Q: The target is RNA 2',3'-cyclic phosphodiesterase from Bacillaceae, with this sequence: MTMTHFFIGISLEEAIAKSIYDQTSLLREEKQFKSWVHPLDYHLTLAFLGHPSSEDQLNQVKKDLERNLASYHSFDLQITEFQTFGRPQSPRIFWLGIEESEKLAELRSEVYQICQDAGFKLDERPFAPHITVARKWISEKDFLKQLIPSPEKLSFKVTAVDLFESKLDEVPKYHSIHNVMLR

The starting minibinder is: MLTLEEIKEEFEKRKKAILEKYGVDGKGFLSEESTEDDKQEFYEDYDELETEIDELIDNVLEELGITADDFFDGEMSAVDYIEEALKKANQ

This is the structural model for those sequences.
């Protein structure tokens, strides 16, 4: 692959990212996941865009985000608990859940429509909001979810929606190239 | 062992079946009548599918000597992973 990927997402406040990072310190020391998300890269994805077909396609999304999200207000989200996708003893993804939020669902629905109208072929799955922390368990030992402390209940404010570019050879790898502030 | 093309076909077939089973519309929405149990069951079915597909892709890439680290983006769904793997295999 020679092209970068793009996605629309919500970044986390520094204090929240640090709290998440600190809660996983013991598990990270054993390097049992193939990759760990850098704390500056923690985010909630609203829509994965992949490779745009043209710069115009991306510019259309930027314009529509600015116009259509202007009336949206900031709101709070609650982080729930660590969970996994994949095989229970060897997860594909280690992640934090988000408590159900009507405002998040409405914001995501608008973002999804904007991107679809711009011609992006989007994931057909229902929205499953989460914050990925690590990927691909590689230890010979089984993953035991009960050994990971429950996170403190964390709340953070959604104040902006960002268009991120993924630069796979950088750390942190996700760089905002367009930011839309909510009211 | 399936080829990457056959894995893609299997994924699309099974994905379509899961989406139809739970009534997911063309915009990725479950029915308003969906319960929390329905949503959980959907995620479990889809996660099982993605897990199986990822394992199949990994096995083929290993046999071909292709390193996923060169193109894998953590934001990729199984659809994206298959497509990128196909590109690498055809280089």

A: All structures and binding outcomes here are computed predictions, not measurements.

Q: What is the expected binding outcome of Y46L with D54R?

A: Probably diminished binding, so the starting design remains the baseline. In binder helix 2, D54 forms a salt bridge with target R92, and arginine replaces that pairing with two neighbouring positive charges. Binder Y46 rests against target R125, which leucine only grazes. Repulsion and looser packing may both contribute.

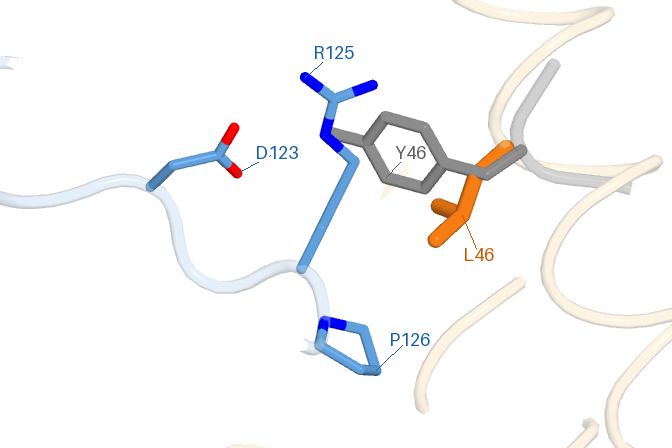
Y46L near target D123, R125 and P126, with the old side chain gray, the new one orange and target residues blue. In every panel, a dashed line is a polar contact in that particular model; the text counts only contacts that most of the models share.

Q: After E84R, does the binder bind more or less avidly?

A: Less avidly, the prediction suggests. E84, in binder helix 3, hydrogen bonds to target H51. Arginine instead lies against target M3 and H5 and hydrogen bonds to H5, apparently a poor trade. Glutamate stays.

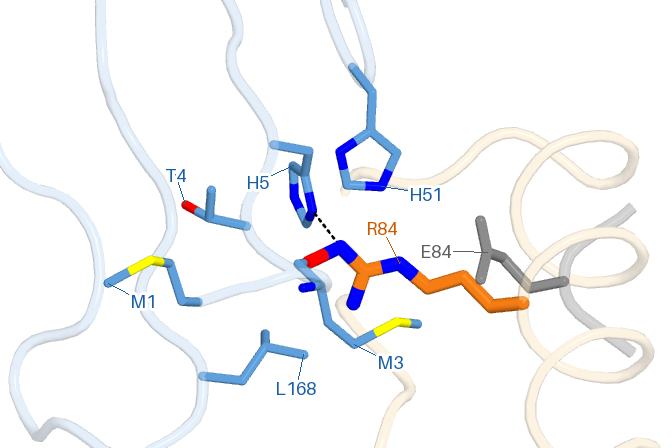
E84R among target M3, H5 and H51.

Q: Do K27Y and F72G make the binder stick better?

A: No, predicted binding is worse, and both loop substitutions are dropped. Binder K27 hydrogen bonds to target Q113, whereas tyrosine leans on target Q116. Binder position 72 makes only slight contact either way, though glycine may loosen its loop.

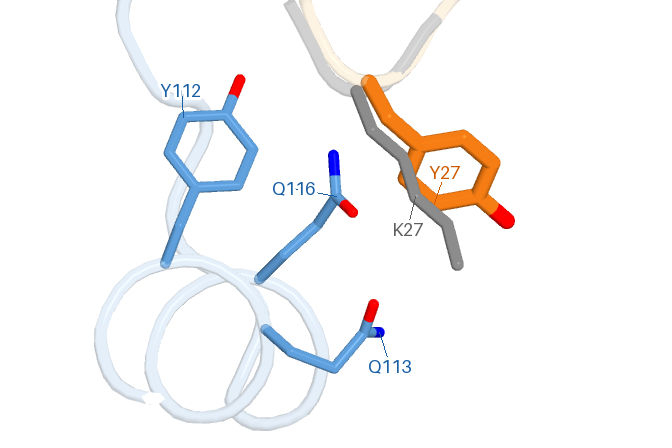
K27Y beside target Y112, Q113 and Q116.

Q: What is expected from L30A with E50Y?

A: Probably weaker binding, so the baseline holds. Binder E50 forms salt bridges with target R92 and R125, while neutral tyrosine merely lies against R125. Shortening binder L30 to alanine also removes its contact with target P126. Either loss could matter.

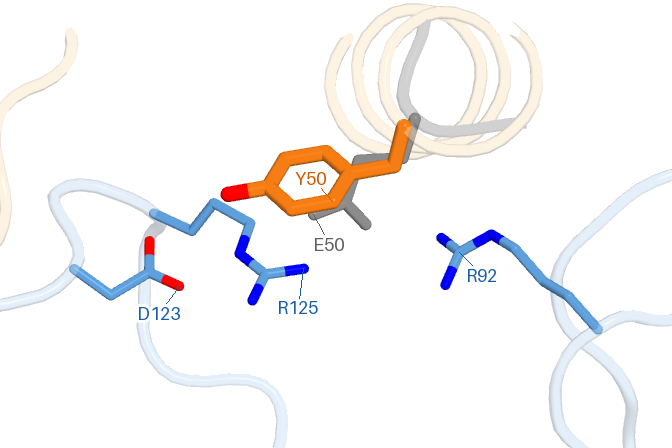
E50Y with target R92, D123 and R125.

Q: Is binding more or less avid after E36D and S77Q?

A: Apparently neither; predicted binding looks unchanged, and the pair is not kept. Aspartate at binder position 36 leaves a negative charge near target E100, just as glutamate does. Glutamine at 77 reaches target D123, which serine only brushes, without evident benefit.

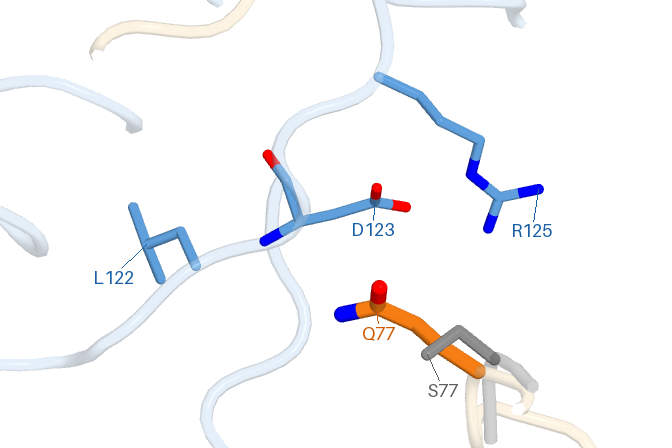
S77Q near target L122, D123 and R125.

Q: Does E75D help the binder stick?

A: No, computed binding stays roughly where it is, and the baseline keeps E75. This binder loop residue nestles against target F7, H43 and F48, hydrogen bonds to H43 and T45, and pairs with R135. The shorter aspartate loses the salt bridge and some packing but retains both hydrogen bonds and the F48 contact, which may suffice.

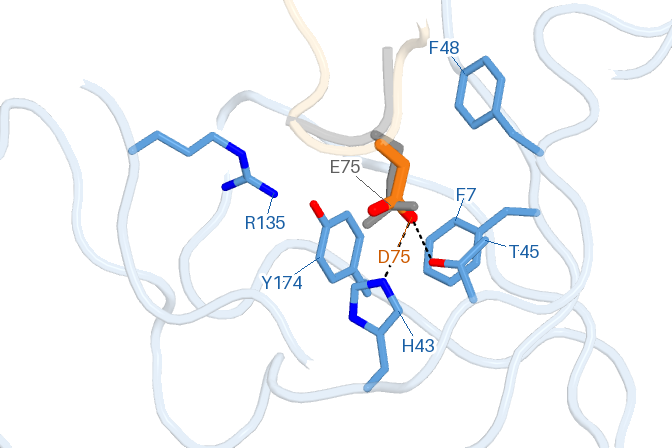
E75D among target F7, H43, T45, F48 and R135.

Q: What outcome is expected for D47V with F72V?

A: Probably greatly diminished binding, so both are discarded. Binder D47 touches target F85, hydrogen bonds to the G86 backbone and pairs with R92, while binder F72 has little target contact. The mutant cannot be placed reliably on the target, so there are no new contacts to explain the drop.

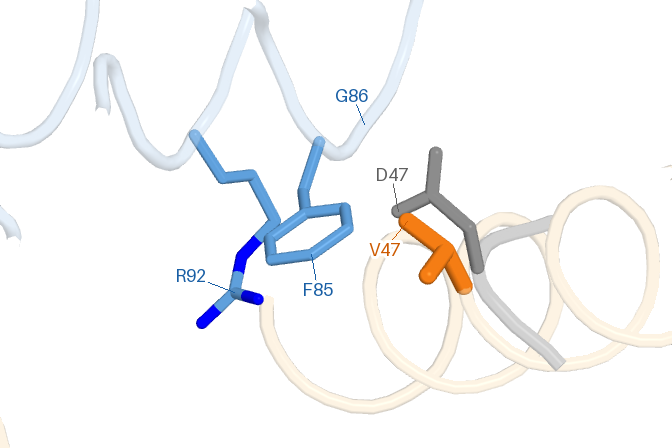
D47V beside target F85, G86 and R92.

Q: With F29S and Y46L, is the target bound more or less avidly?

A: Less avidly, by prediction, and neither is kept. Binder position 29 loses a faint contact with target S109. Leucine at 46 still meets target R125, but binder K15, L30 and F42 lose their contacts with target E124, P126 and R125, respectively. One or both aromatic rings may support this patch.

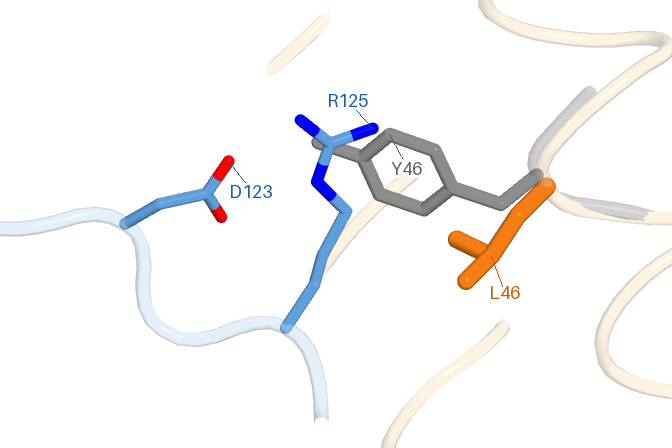
Y46L next to target D123 and R125.

Q: Does K15Q make the binder stick better?

A: Yes, it improves predicted binding and becomes the baseline. In binder helix 1, lysine forms a salt bridge with target E124, which glutamine only skims. Some packing on target R125 and P126 also goes, but binder G26 and K27 gain hydrogen bonds to target Y112, R108 and S109. The benefit may come indirectly, from that loop resettling.

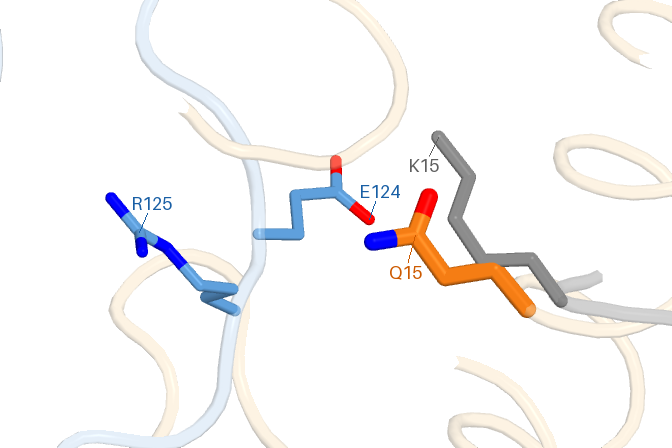
K15Q near target E124 and R125.

Q: What is the expected effect of F42Y with Y43I?

A: Probably improved binding, and both join the baseline. Binder Y42 keeps phenylalanine's contact with target P126 and, with its added hydroxyl, can hydrogen bond to the E124 backbone. Binder I43 preserves packing against target P126 and A128 but loses tyrosine's bond to the F127 backbone. The new bond may help, and isoleucine plausibly suits that nonpolar surface, but their effects are not separated.

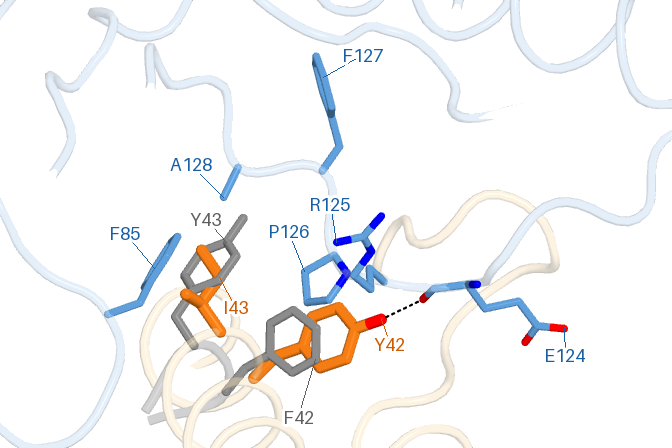
F42Y and Y43I along target E124, P126, F127 and A128.

Q: After K27N and D73G, is binding more or less avid?

A: Less avid in the model, so the baseline stands. Binder K27 hydrogen bonds to target R108, S109 and Q113, whereas asparagine makes only glancing contacts. Binder D73 hydrogen bonds to target H5 and S166 and lies against L168, all of which glycine forfeits. Two loops appear to lose their footing at once.

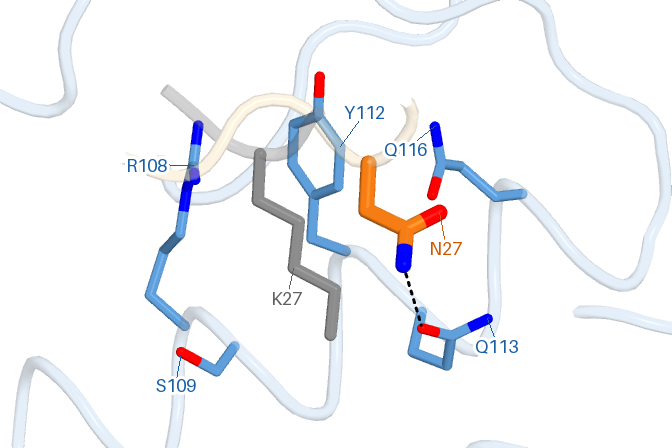
K27N near target R108, S109, Y112 and Q113.

Q: Does the binder stick better with F29I and D47Y?

A: Yes, predicted binding improves, making this mutant the baseline. Binder position 47 gives up its bonds to target G86 and R92, but tyrosine spreads across F85, R125 and P126 and hydrogen bonds to the P126 backbone. Binder D58 now pairs with target R92, and binder Q15 bonds to target E124. Binder I29 loses phenylalanine's contact with target F127, so tyrosine seems the likelier contributor, though it is not tested alone.

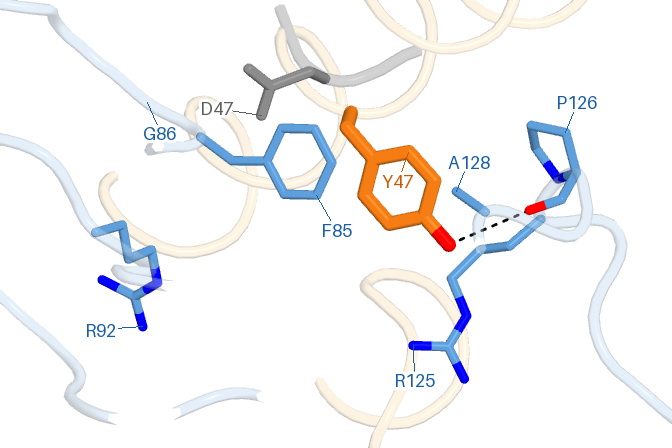
D47Y among target F85, G86, R92, R125 and P126.

Q: What should be expected of Q15R with Y47D?

A: Probably diminished binding, so the binder keeps Q15 and Y47. Arginine turns the hydrogen bond with target E124 into a salt bridge, and aspartate recovers its bonds to target G86 and R92. These apparently fail to offset losing the ring's broad contact and the pairing of binder D58 with target R92.

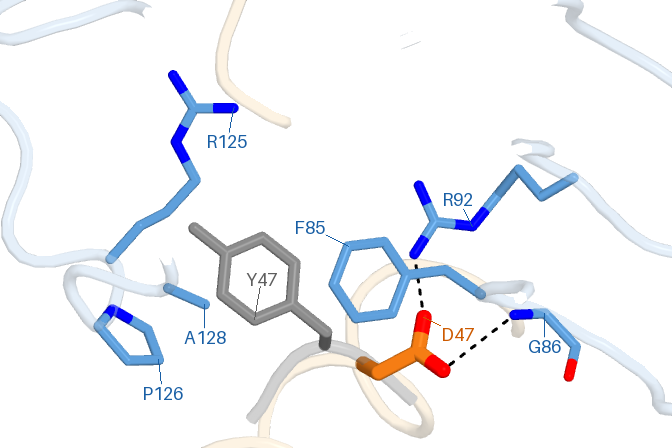
Y47D with target F85, G86, R92 and P126.

Q: And after I43M with Y47D, is binding more or less avid?

A: Less avid, it seems from the prediction, and the baseline is unchanged. Binder M43 adds target F85 to isoleucine's contacts with P126 and A128, but binder D47 again surrenders tyrosine's hold on target R125 and P126. Two poorer mutants sharing Y47D support a preference for tyrosine, although each carries another substitution.

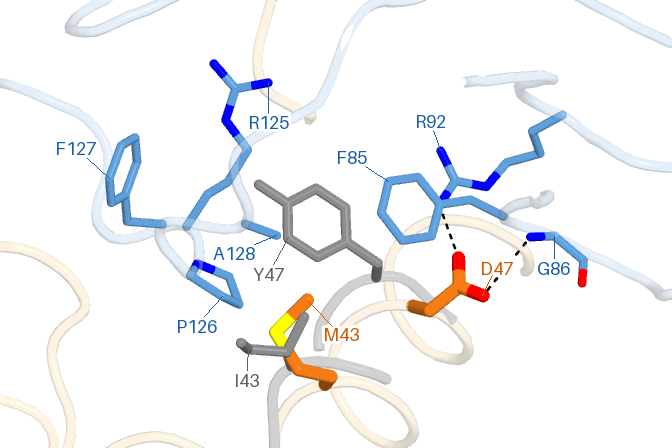
I43M and Y47D near target F85, R92, P126 and A128.

Q: Do D58S and F71M give a binder that sticks better?

A: No, predicted binding is far worse, and both are rejected. Binder D58 bridges to target R92 and K136, while serine scarcely reaches R92. Binder position 71 only skirts the target with either side chain, but nearby E75 loses its salt bridge to target R135. Lost charge pairing is a plausible cause, though methionine may also disturb the loop.

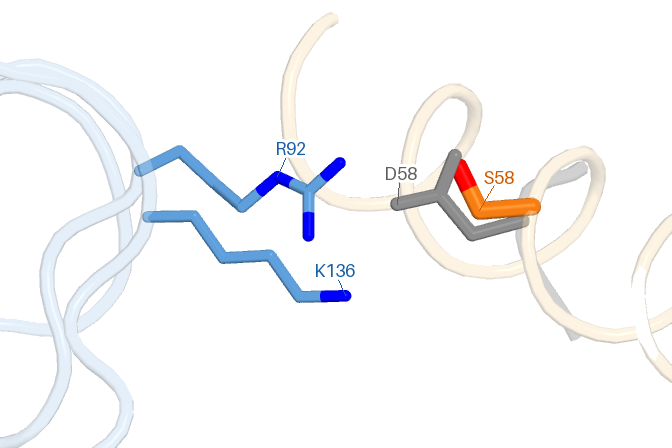
D58S beside target R92 and K136.

Q: What is the expected outcome of E36L with E55Q?

A: Probably reduced binding, so neither carries forward. Leucine at binder position 36 removes a negative charge near target E100, which ought to be favorable. However, binder E55 exchanges its salt bridge with target R87 for glutamine's hydrogen bond to R92, and that may cost more than any relief gained.

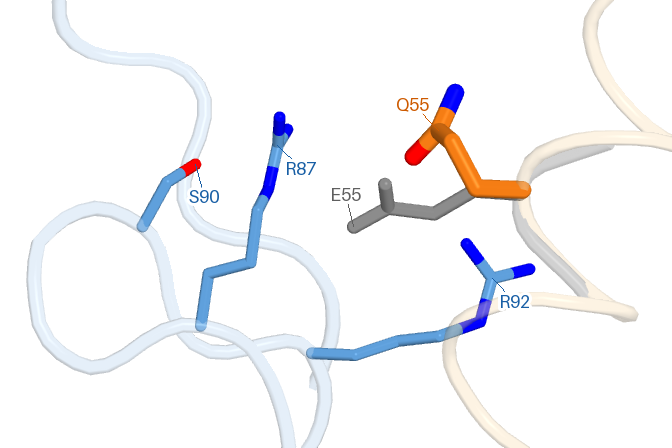
E55Q near target R87, S90 and R92.

Q: Do L64K and E75D make binding more or less avid?

A: Apparently neither; modelled binding looks the same, and the baseline stays. Binder position 64 has no lasting target contact as leucine or lysine. Binder D75 loses glutamate's salt bridge to target R135 but maintains the hydrogen bonds to H43, T45 and R125.

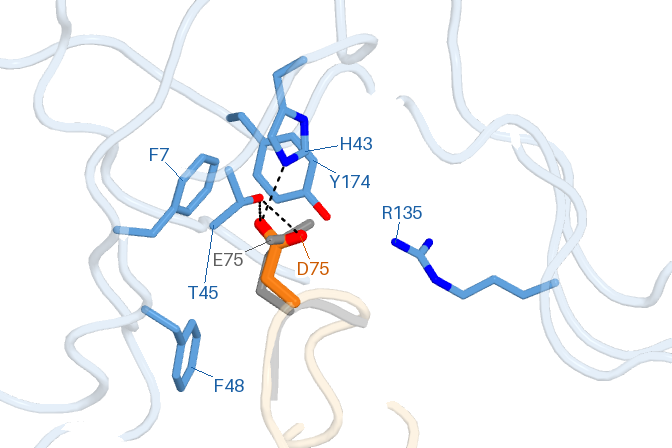
E75D with target H43, T45, F48 and R135.

Q: Does E75D alone make this baseline stick better?

A: No, predicted binding stays about level, so E75 is retained. Aspartate again keeps the hydrogen bonds and sits against target F7 and F48 without pairing with R135. That salt bridge therefore seems dispensable when the rest of the site is filled.

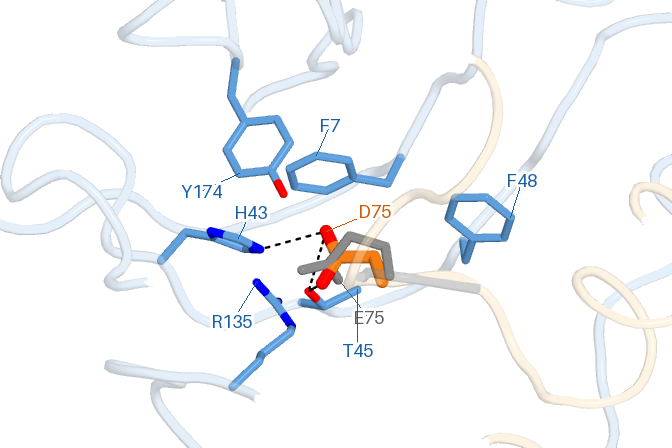
E75D amid target F7, H43, T45, F48 and R135.

Q: Which design comes out best overall?

A: The one carrying K15Q, F29I, F42Y, Y43I and D47Y. It is predicted to bind far better than the start, with a confidently modelled interface.

Its sequence is: MLTLEEIKEEFEKRQKAILEKYGVDGKGILSEESTEDDKQEYIEDYYELETEIDELIDNVLEELGITADDFFDGEMSAVDYIEEALKKANQ

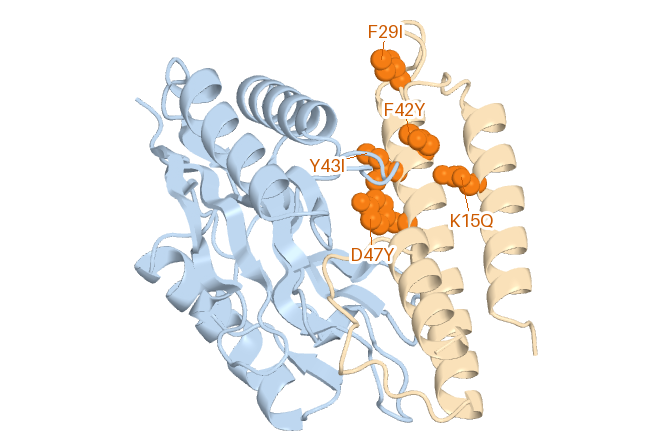
The final complex, with the target pale blue, the binder pale orange and side chains that differ from the start as orange spheres.

Q: What does this target want from a binder?

A: The predictions favor two kinds of chemistry along binder helix 2. Aromatic and nonpolar side chains, Y42, I43, Y46 and Y47, cover the target surface formed by F85, R125, P126 and A128. Farther along, acidic D54, E55 and D58 meet target R87, R92 and K136. Mutants that remove those acids, replace binder E50 or put leucine at 46 fare worse, although all involve paired substitutions.

Elsewhere on the binder, they favor D73 bonding to target H5 and S166, an acid of either length at 75 for target H43 and T45, and glutamate over arginine at 84. Keeping binder K27 and avoiding glycine at 72 and 73 also looks prudent. An available salt bridge is not always the best choice: the predictions prefer glutamine to lysine at binder position 15, and designs with tyrosine rather than aspartate at 47.